Client: A phenylalanine on a helix, beside a run of strand residues, marks this site on ferrous iron transport protein A from Eubacteriales. What does a nanobody need in order to fit there?

The target is: MMPLTVAGVGVASTIKKIGGKEETRKFLENLGFVVGGTVTVVSEIGGNMIVNVKDSRVAIGKDMANKIMV

The starting nanobody is: AVQLQASGGGFVQPGGSLRLSCAASGFTSSLGAMGWFRQAPGKEREFVSYIHSGLGATYYADSVKGRFTISRDNSKNTVYLQMNSLRAEDTATYYCAKQDFIQLPTDPSSYPYWGQGTQVTVSS

Computed backbone of the complex, before any changes:
């Protein structure tokens, strides 16, 4: 199990766990990051990344991406 | 250069309503998110609300949930904060802020861009 920030670009991953406080988990779930869901890193810039989730592109920062375990 | 301009503040009686606007310019991308914060004298800047630019997903502080509604214009360059059932404790300077990449929505340090404040005063 590893944070999304160390997943390879172009690699589709299944979300295993969402870390952080309940508020943070609910926030990420509201954006489409759910356990069992698929996320693909499209590009990475300094730990920040653009990902595909639920067929949408999301610009997500390093600290939030570190909470998404794959 | 990115610019954010907050407006719509004013004086209102308890139970009244105001609508704040935040116009954004200089952005090259519609990705990321915008948020509203507020700061009363002698207090720390407090998170109010957040909207994701692309997805339209919204998030609210517990203290304003059910009373405030964040929304955006179809042009995606302006966000609004509809403030209903205003109370004296809502008196503050309200700031809009923007992230290019989604970070913790409640942490002011996660927002690299800030507008000038607009004052909201709810009379006692």
């Amino acid at each position: 199990m590893m944070p999304l920030t160390v997943a390879g670009v172009g690699v589709a991953s299944t979300i295993k766990k969402i870390g952080g406080k309940e508020e943070t988990r609910k926030f990420l779930e509201n954006l489409g990051f759910v356990v069992g869901g698929t996320v693909t890193v499209v590009s990475e810039i300094g730990g920040n990344m653009i990902v595909n989730v639920k067929d949408s592109r999301v610009a997500i920062g390093k600290d939030m991406a570190n909470k998404i375990m794959v | 250069a990115v610019q954010l301009q907050a407006s719509g503040g004013g004086f209102v009686q308890p139970g009244g309503s105001l609508r704040l606007s935040c116009a954004a310019s200089g952005f090259t991308s519609s990705l990321g998110a915008m948020g509203w914060f507020r700061q009363a004298p002698g207090k720390e800047r407090e998170f109010v609300s957040y909207i994701h630019s692309g997805l339209g997903a919204t998030y609210y502080a517990d203290s304003v949930k059910g009373r405030f509604t964040i929304s955006r214009d179809n042009s995606k360059n302006t966000v609004y904060l509809q403030m209903n059932s205003l109370r004296a404790e809502d008196t503050a300077t309200y700031y809009c802020a923007k992230q290019d990449f989604i970070q913790l929505p409640t942490d002011p340090s996660s927002y690299p861009y800030w507008g000038q404040g607009t004052q909201v005063t709810v009379s006692s």

Consultant: Every structure and binding effect here is computed, not measured. Numbering runs sequentially along each chain, with no antibody scheme. That phenylalanine, target F27, meets binder Y50 from CDR2 and I102 and P105 from CDR3. Nearby, target L31 meets binder H52, L55 and I102. The binder has its own L31, in CDR1, against target A59.

Client: Does the binder variant H52→N/F101→A/Q103→P bind less well than the start?

Consultant: Yes, far less well, by prediction. Originally H52 rests on target L31, F101 on target N48, A59 and I60, and Q103 on target G61. The variant has no reliable placement, and this trial cannot divide the blame among its mutations.

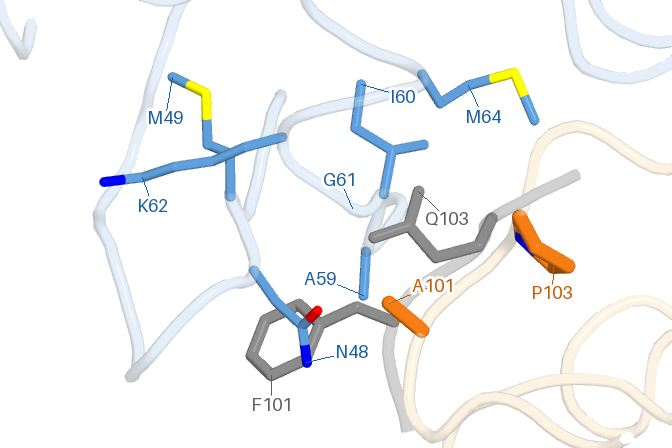
Binder F101→A/Q103→P near target N48, A59, I60 and G61, with old side chains gray, new ones orange and target residues blue. These views use one predicted model apiece and draw its polar contacts as dashes; the discussion ignores those that don't recur across predictions.

Client: Does I102→R make the nanobody bind better?

Consultant: No, predicted binding is worse. I102 nestles among target F27, L31, V58 and A59, while its backbone hydrogen-bonds to those of A59 and G61. Arginine's position is uncertain, but its charge probably suits this greasy patch poorly.

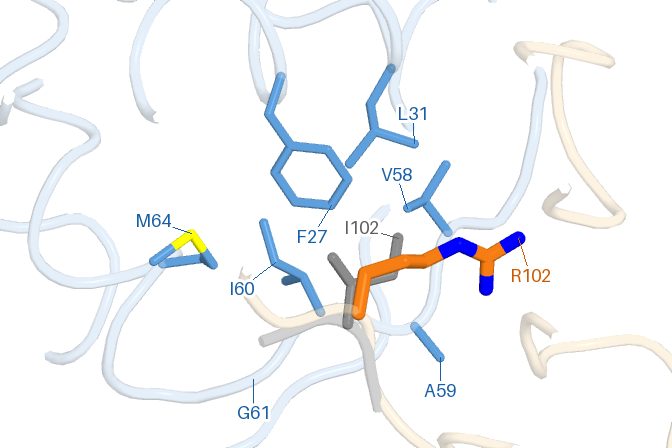
Binder I102→R among target F27, L31, V58 and A59.

Client: Does Y50→G/H52→L/Y59→N help or hurt?

Consultant: It hurts predicted binding badly. The original rings lie against target F27, L31 and E23 respectively, and without them no dependable complex emerges. Removing so much of CDR2's surface may leave the helix uncovered, though no single mutation is isolated.

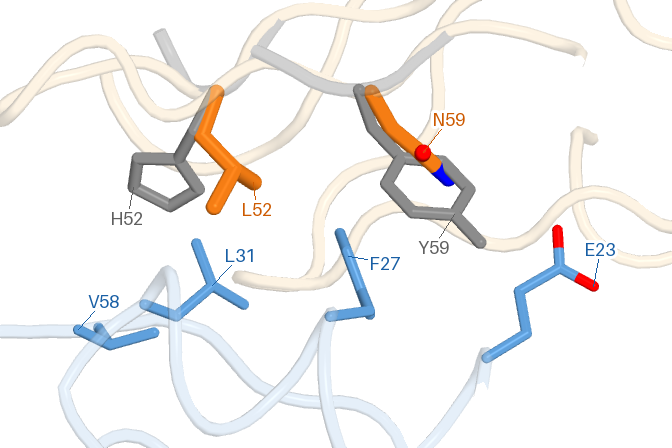
Binder H52→L/Y59→N, laid onto the earlier pose, near target E23, F27 and L31.

Client: Does P105→N weaken or strengthen the association?

Consultant: It is predicted to weaken it greatly. Proline sits against target F27, and the asparagine variant cannot be placed with confidence. Proline offers a nonpolar ring and restrains the loop, and a flexible, polar residue probably does neither job.

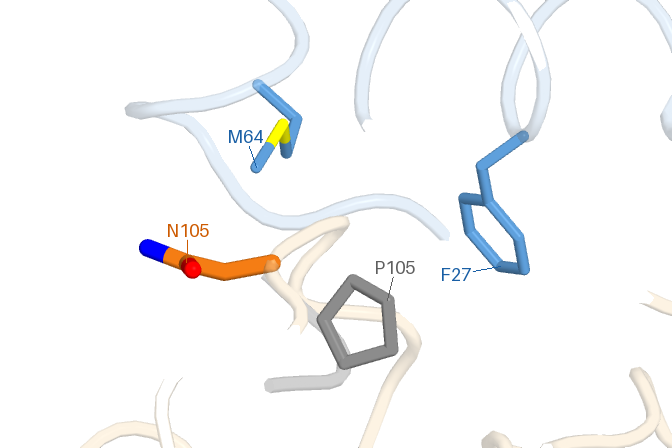
Binder P105→N beside target F27 and M64.

Client: Does I102→W bind less well than the running best?

Consultant: Yes, it is expected to bind less well. Isoleucine's fit against target F27, L31 and V58 gives way to an uncertain arrangement. Tryptophan is hydrophobic too, so size and shape seem to matter here as well as polarity.

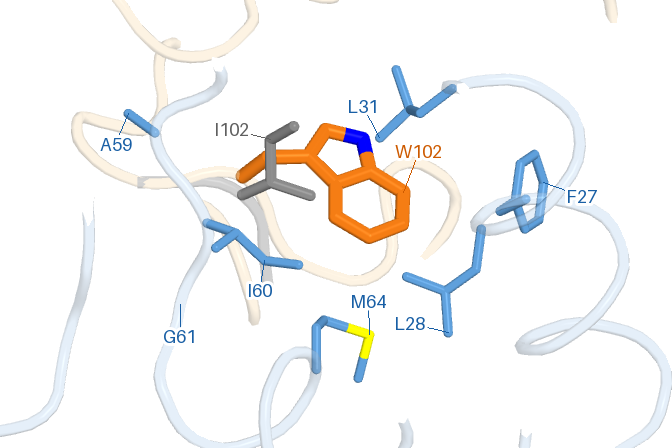
Binder I102→W near target F27, L28, L31 and I60.

Client: Quick question: does Q103→F improve binding?

Consultant: No, computed binding is far worse. Glutamine lies against target G61, and the variant finds no convincing position. A rigid ring may be hard to accommodate so close to the target's backbone.

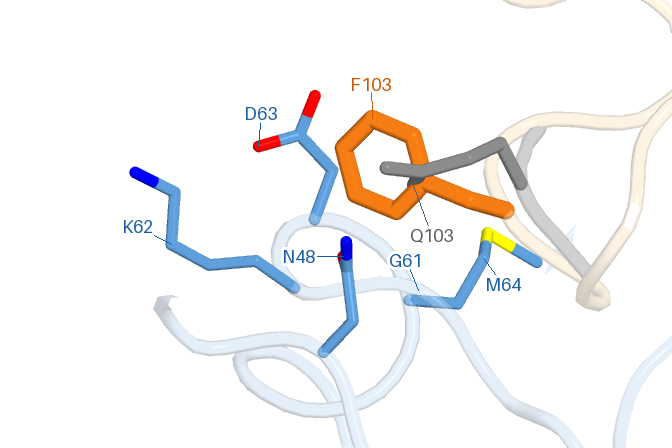
Binder Q103→F, laid onto the earlier pose, near target G61, K62 and D63.

Client: Does L104→H help or hurt?

Consultant: Neither, in the prediction. Leucine only grazes target T24 and M64. Histidine leans more fully on M64 without apparent benefit, which suggests a peripheral position, and leucine stays.

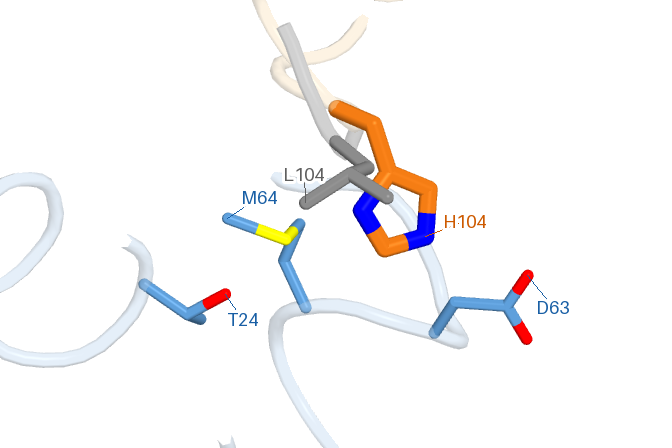
Binder L104→H near target T24, D63 and M64.

Client: Does D100→T weaken or strengthen the association?

Consultant: It is predicted to do neither. Both side chains just brush target A59, so removing the charge probably changes little at the interface. The start remains the running best.

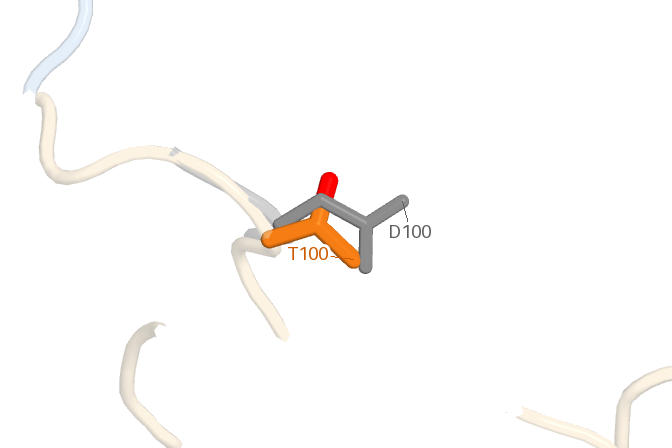
Binder D100→T, with no target residue close enough to draw.

Client: Does F101→A alone bind less well than the running best?

Consultant: No, it is predicted to bind far better, and it becomes the running best. Alanine keeps the contacts with target N48, A59 and I60. Hydrogen bonds also appear from the binder's G54 backbone to target S56 and from binder Q103 to target D63. The ring may have been propping the partners apart. This also points to H52→N, Q103→P or both as the trouble in the first trial.

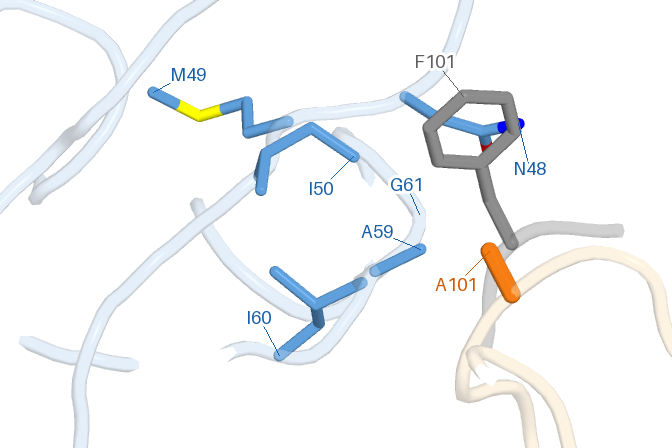
Binder F101→A beside target N48, A59 and I60.

Client: With A101 in place, does L55→F/L104→V/P105→N improve binding?

Consultant: No, modelled binding is far worse, with no trustworthy pose. In the running best, L55 contacts target L31 and V58, L104 reaches target E23, and P105 meets target F27. P105→N is damaging alone and could account for this, so the other mutations cannot be judged.

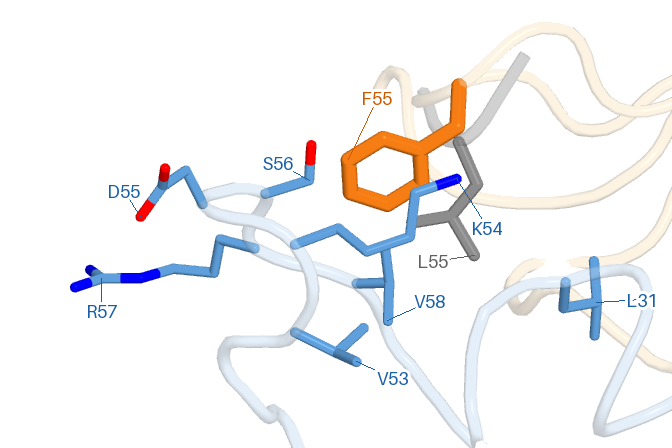
Binder L55→F, laid onto the earlier pose, near target L31, V53 and V58.

Client: Does Q103→W help or hurt?

Consultant: It hurts severely in the prediction. Glutamine now hydrogen-bonds to target D63, whereas tryptophan leaves the complex unresolved. Together with the phenylalanine result, this suggests that the position has little room for an aromatic ring.

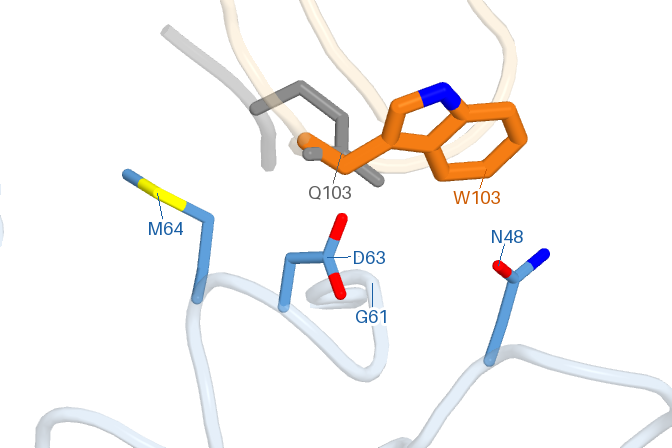
Binder Q103→W near target N48, G61 and D63.

Client: Does L31→M/G54→A/L104→D on the binder weaken or strengthen the association?

Consultant: It strengthens the predicted association, and all three mutations carry forward. Binder L31 only skims the target's strands in the A101 design, whereas M31 presses on target I50 and hydrogen-bonds backbone to backbone with target A59. A54 keeps the backbone bond to target S56. D104 gives up leucine's contact with target E23 and hardly reaches M64, and binder Q103 loses its bond to target D63. Methionine's flexible reach is a plausible cause of the gain, but no variant isolates it.

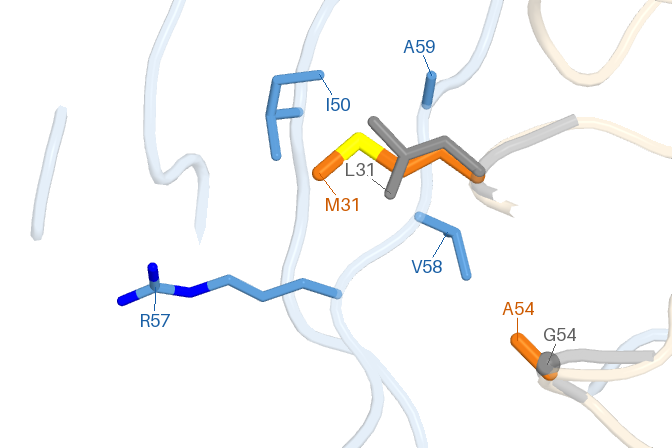
Binder L31→M/G54→A near target I50, R57, V58 and A59.

Client: Does L55→I/Y59→P/D104→Y bind less well than this running best?

Consultant: Yes, far less well by prediction, and its placement is unclear. L55 covers target L31 and V58 and makes a backbone hydrogen bond to target K54, while Y59 and D104 touch the target only lightly. Isoleucine's earlier branching or proline's backbone restraint could distort CDR2, but the tyrosine cannot be excluded.

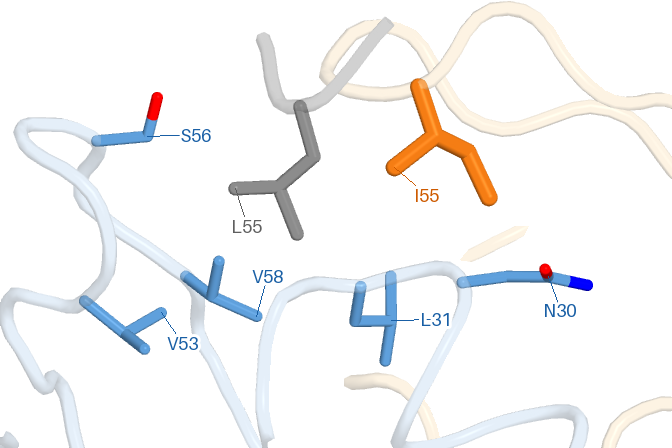
Binder L55→I near target L31, V53 and V58.

Client: Does Y50→K make binding better?

Consultant: No, predicted binding falls steeply. Lysine lies against target F27, as tyrosine does, and binder A57 gains contact with target N30. The backbone bonds from binder A54 to target S56 and from binder L55 to target K54 disappear, although these changes need not explain so large a fall.

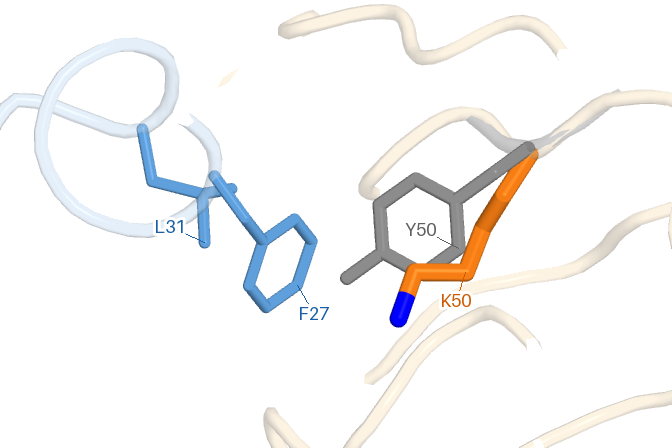
Binder Y50→K beside target F27 and L31.

Client: Does G32→Y on the binder help or hurt?

Consultant: Neither, as modelled. This CDR1 position has no lasting target contact with either residue, so the added ring probably finds nothing to grip. Glycine stays.

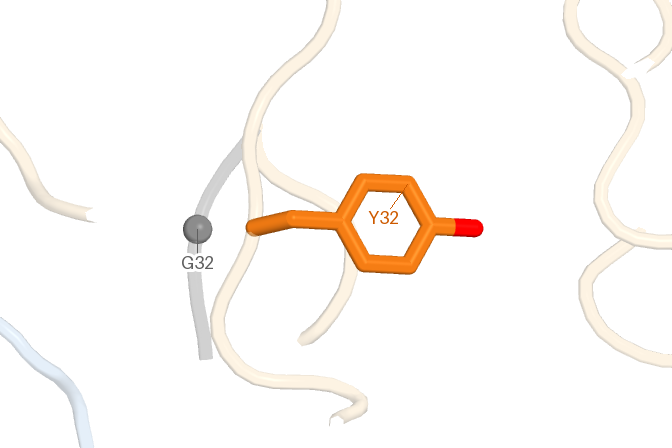
Binder G32→Y, with no target residue near enough to show.

Client: Does D100→E weaken or strengthen the association?

Consultant: Neither is expected. The longer acid still only grazes target A59, like aspartate and threonine, so this side chain seems to contribute little. Aspartate stays.

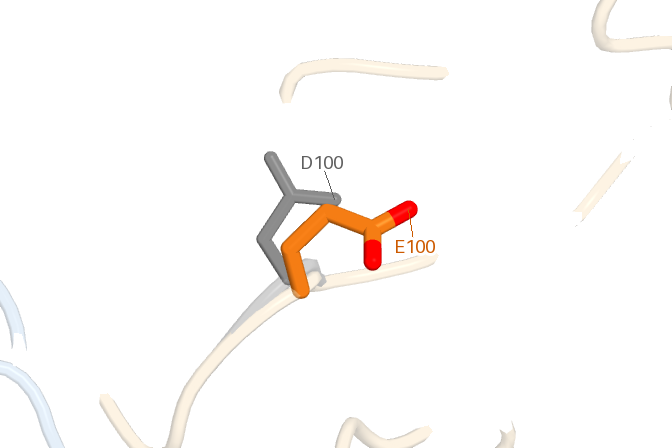
Binder D100→E, with no target residue within drawing distance.

Client: Does A57→I bind less well than the running best?

Consultant: Yes, far less well in the computation. Binder A57 sits against target L31, and the isoleucine variant has no reliable pose. The space probably fits a methyl group but not a branched chain, however hydrophobic.

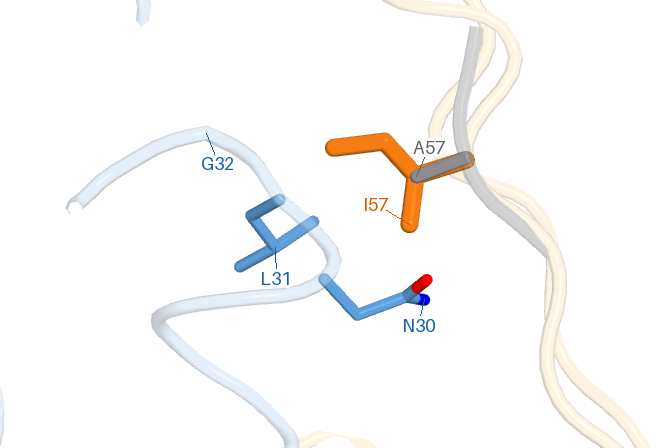
Binder A57→I, laid onto the earlier pose, near target N30, L31 and G32.

Client: Does Y59→F/A101→V/I102→P improve binding?

Consultant: No, predicted binding is far worse, and the arrangement is uncertain. Y59 only brushes target E23 and N30, while A101 fits against target N48, A59 and I60. I102 contacts target F27, L31, F33, V58 and I60 and pairs its backbone with A59 and G61. Proline lacks the amide hydrogen such pairing uses, and valine may crowd position 101, but their effects are not separated.

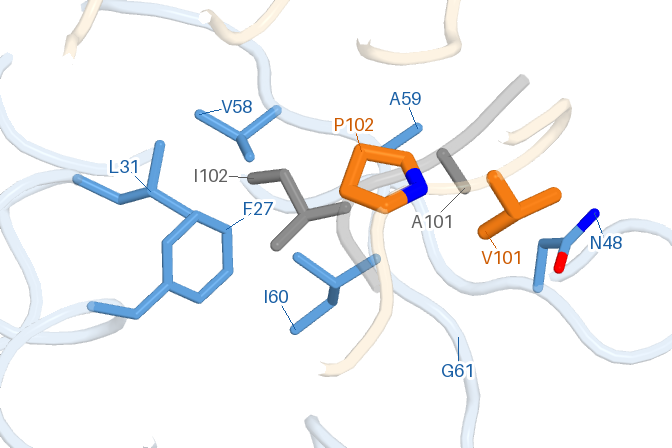
Binder A101→V/I102→P near target F27, N48, A59 and G61.

Client: Does Y50→R help or hurt?

Consultant: It helps predicted binding and becomes the running best. Arginine keeps the contact with target F27, and binder M31 gains one with target R57. The backbone bonds to target S56 and K54 vanish just as with lysine, so their loss alone cannot explain lysine's result. Arginine's flat guanidinium group may replace a ring against F27 better than lysine's amine can, but the contacts do not settle this.

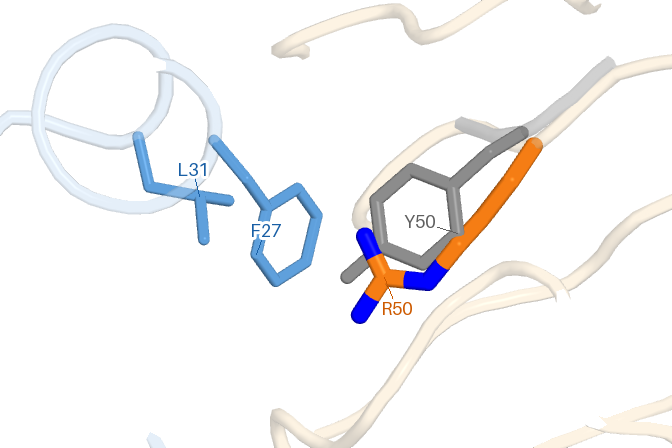
Binder Y50→R beside target F27 and L31.

Client: Which design is best overall?

Consultant: The one carrying L31→M/Y50→R/G54→A/F101→A/L104→D. It is predicted to bind far better than the start, with a confidently modelled interface.

Its sequence is: AVQLQASGGGFVQPGGSLRLSCAASGFTSSMGAMGWFRQAPGKEREFVSRIHSALGATYYADSVKGRFTISRDNSKNTVYLQMNSLRAEDTATYYCAKQDAIQDPTDPSSYPYWGQGTQVTVSS

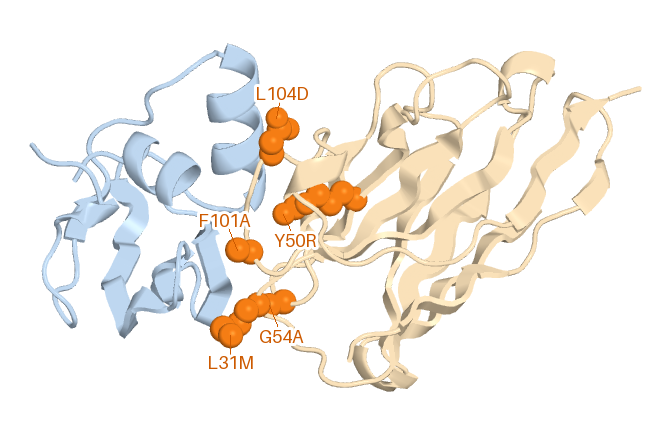
The whole final complex, with the target pale blue, the binder pale orange and side chains that differ from the start as orange spheres.

Client: So what does this target want from a binder?

Consultant: The predictions favor a close fit along the target's strand and good cover for F27 and L31 on its helix. In CDR3, that means a small alanine at 101, an isoleucine at 102 that fills the hydrophobic patch while pairing with the target's backbone, a slender glutamine at 103, and proline at 105. In CDR1, M31 extends the backbone pairing, though its benefit is seen only alongside other mutations.

In CDR2, they favor arginine at 50 against target F27, with tyrosine next. Binder H52, L55 and a small A57 surround target L31, while the T58 backbone hydrogen-bonds to target N30 and Y59 to target E23. Binder positions 32, 100 and 104 appear indifferent to the single mutations tried.

The predictions argue against aromatic bulk at binder positions 101 to 103, arginine at 102, isoleucine at 57, lysine at 50 and asparagine at 105.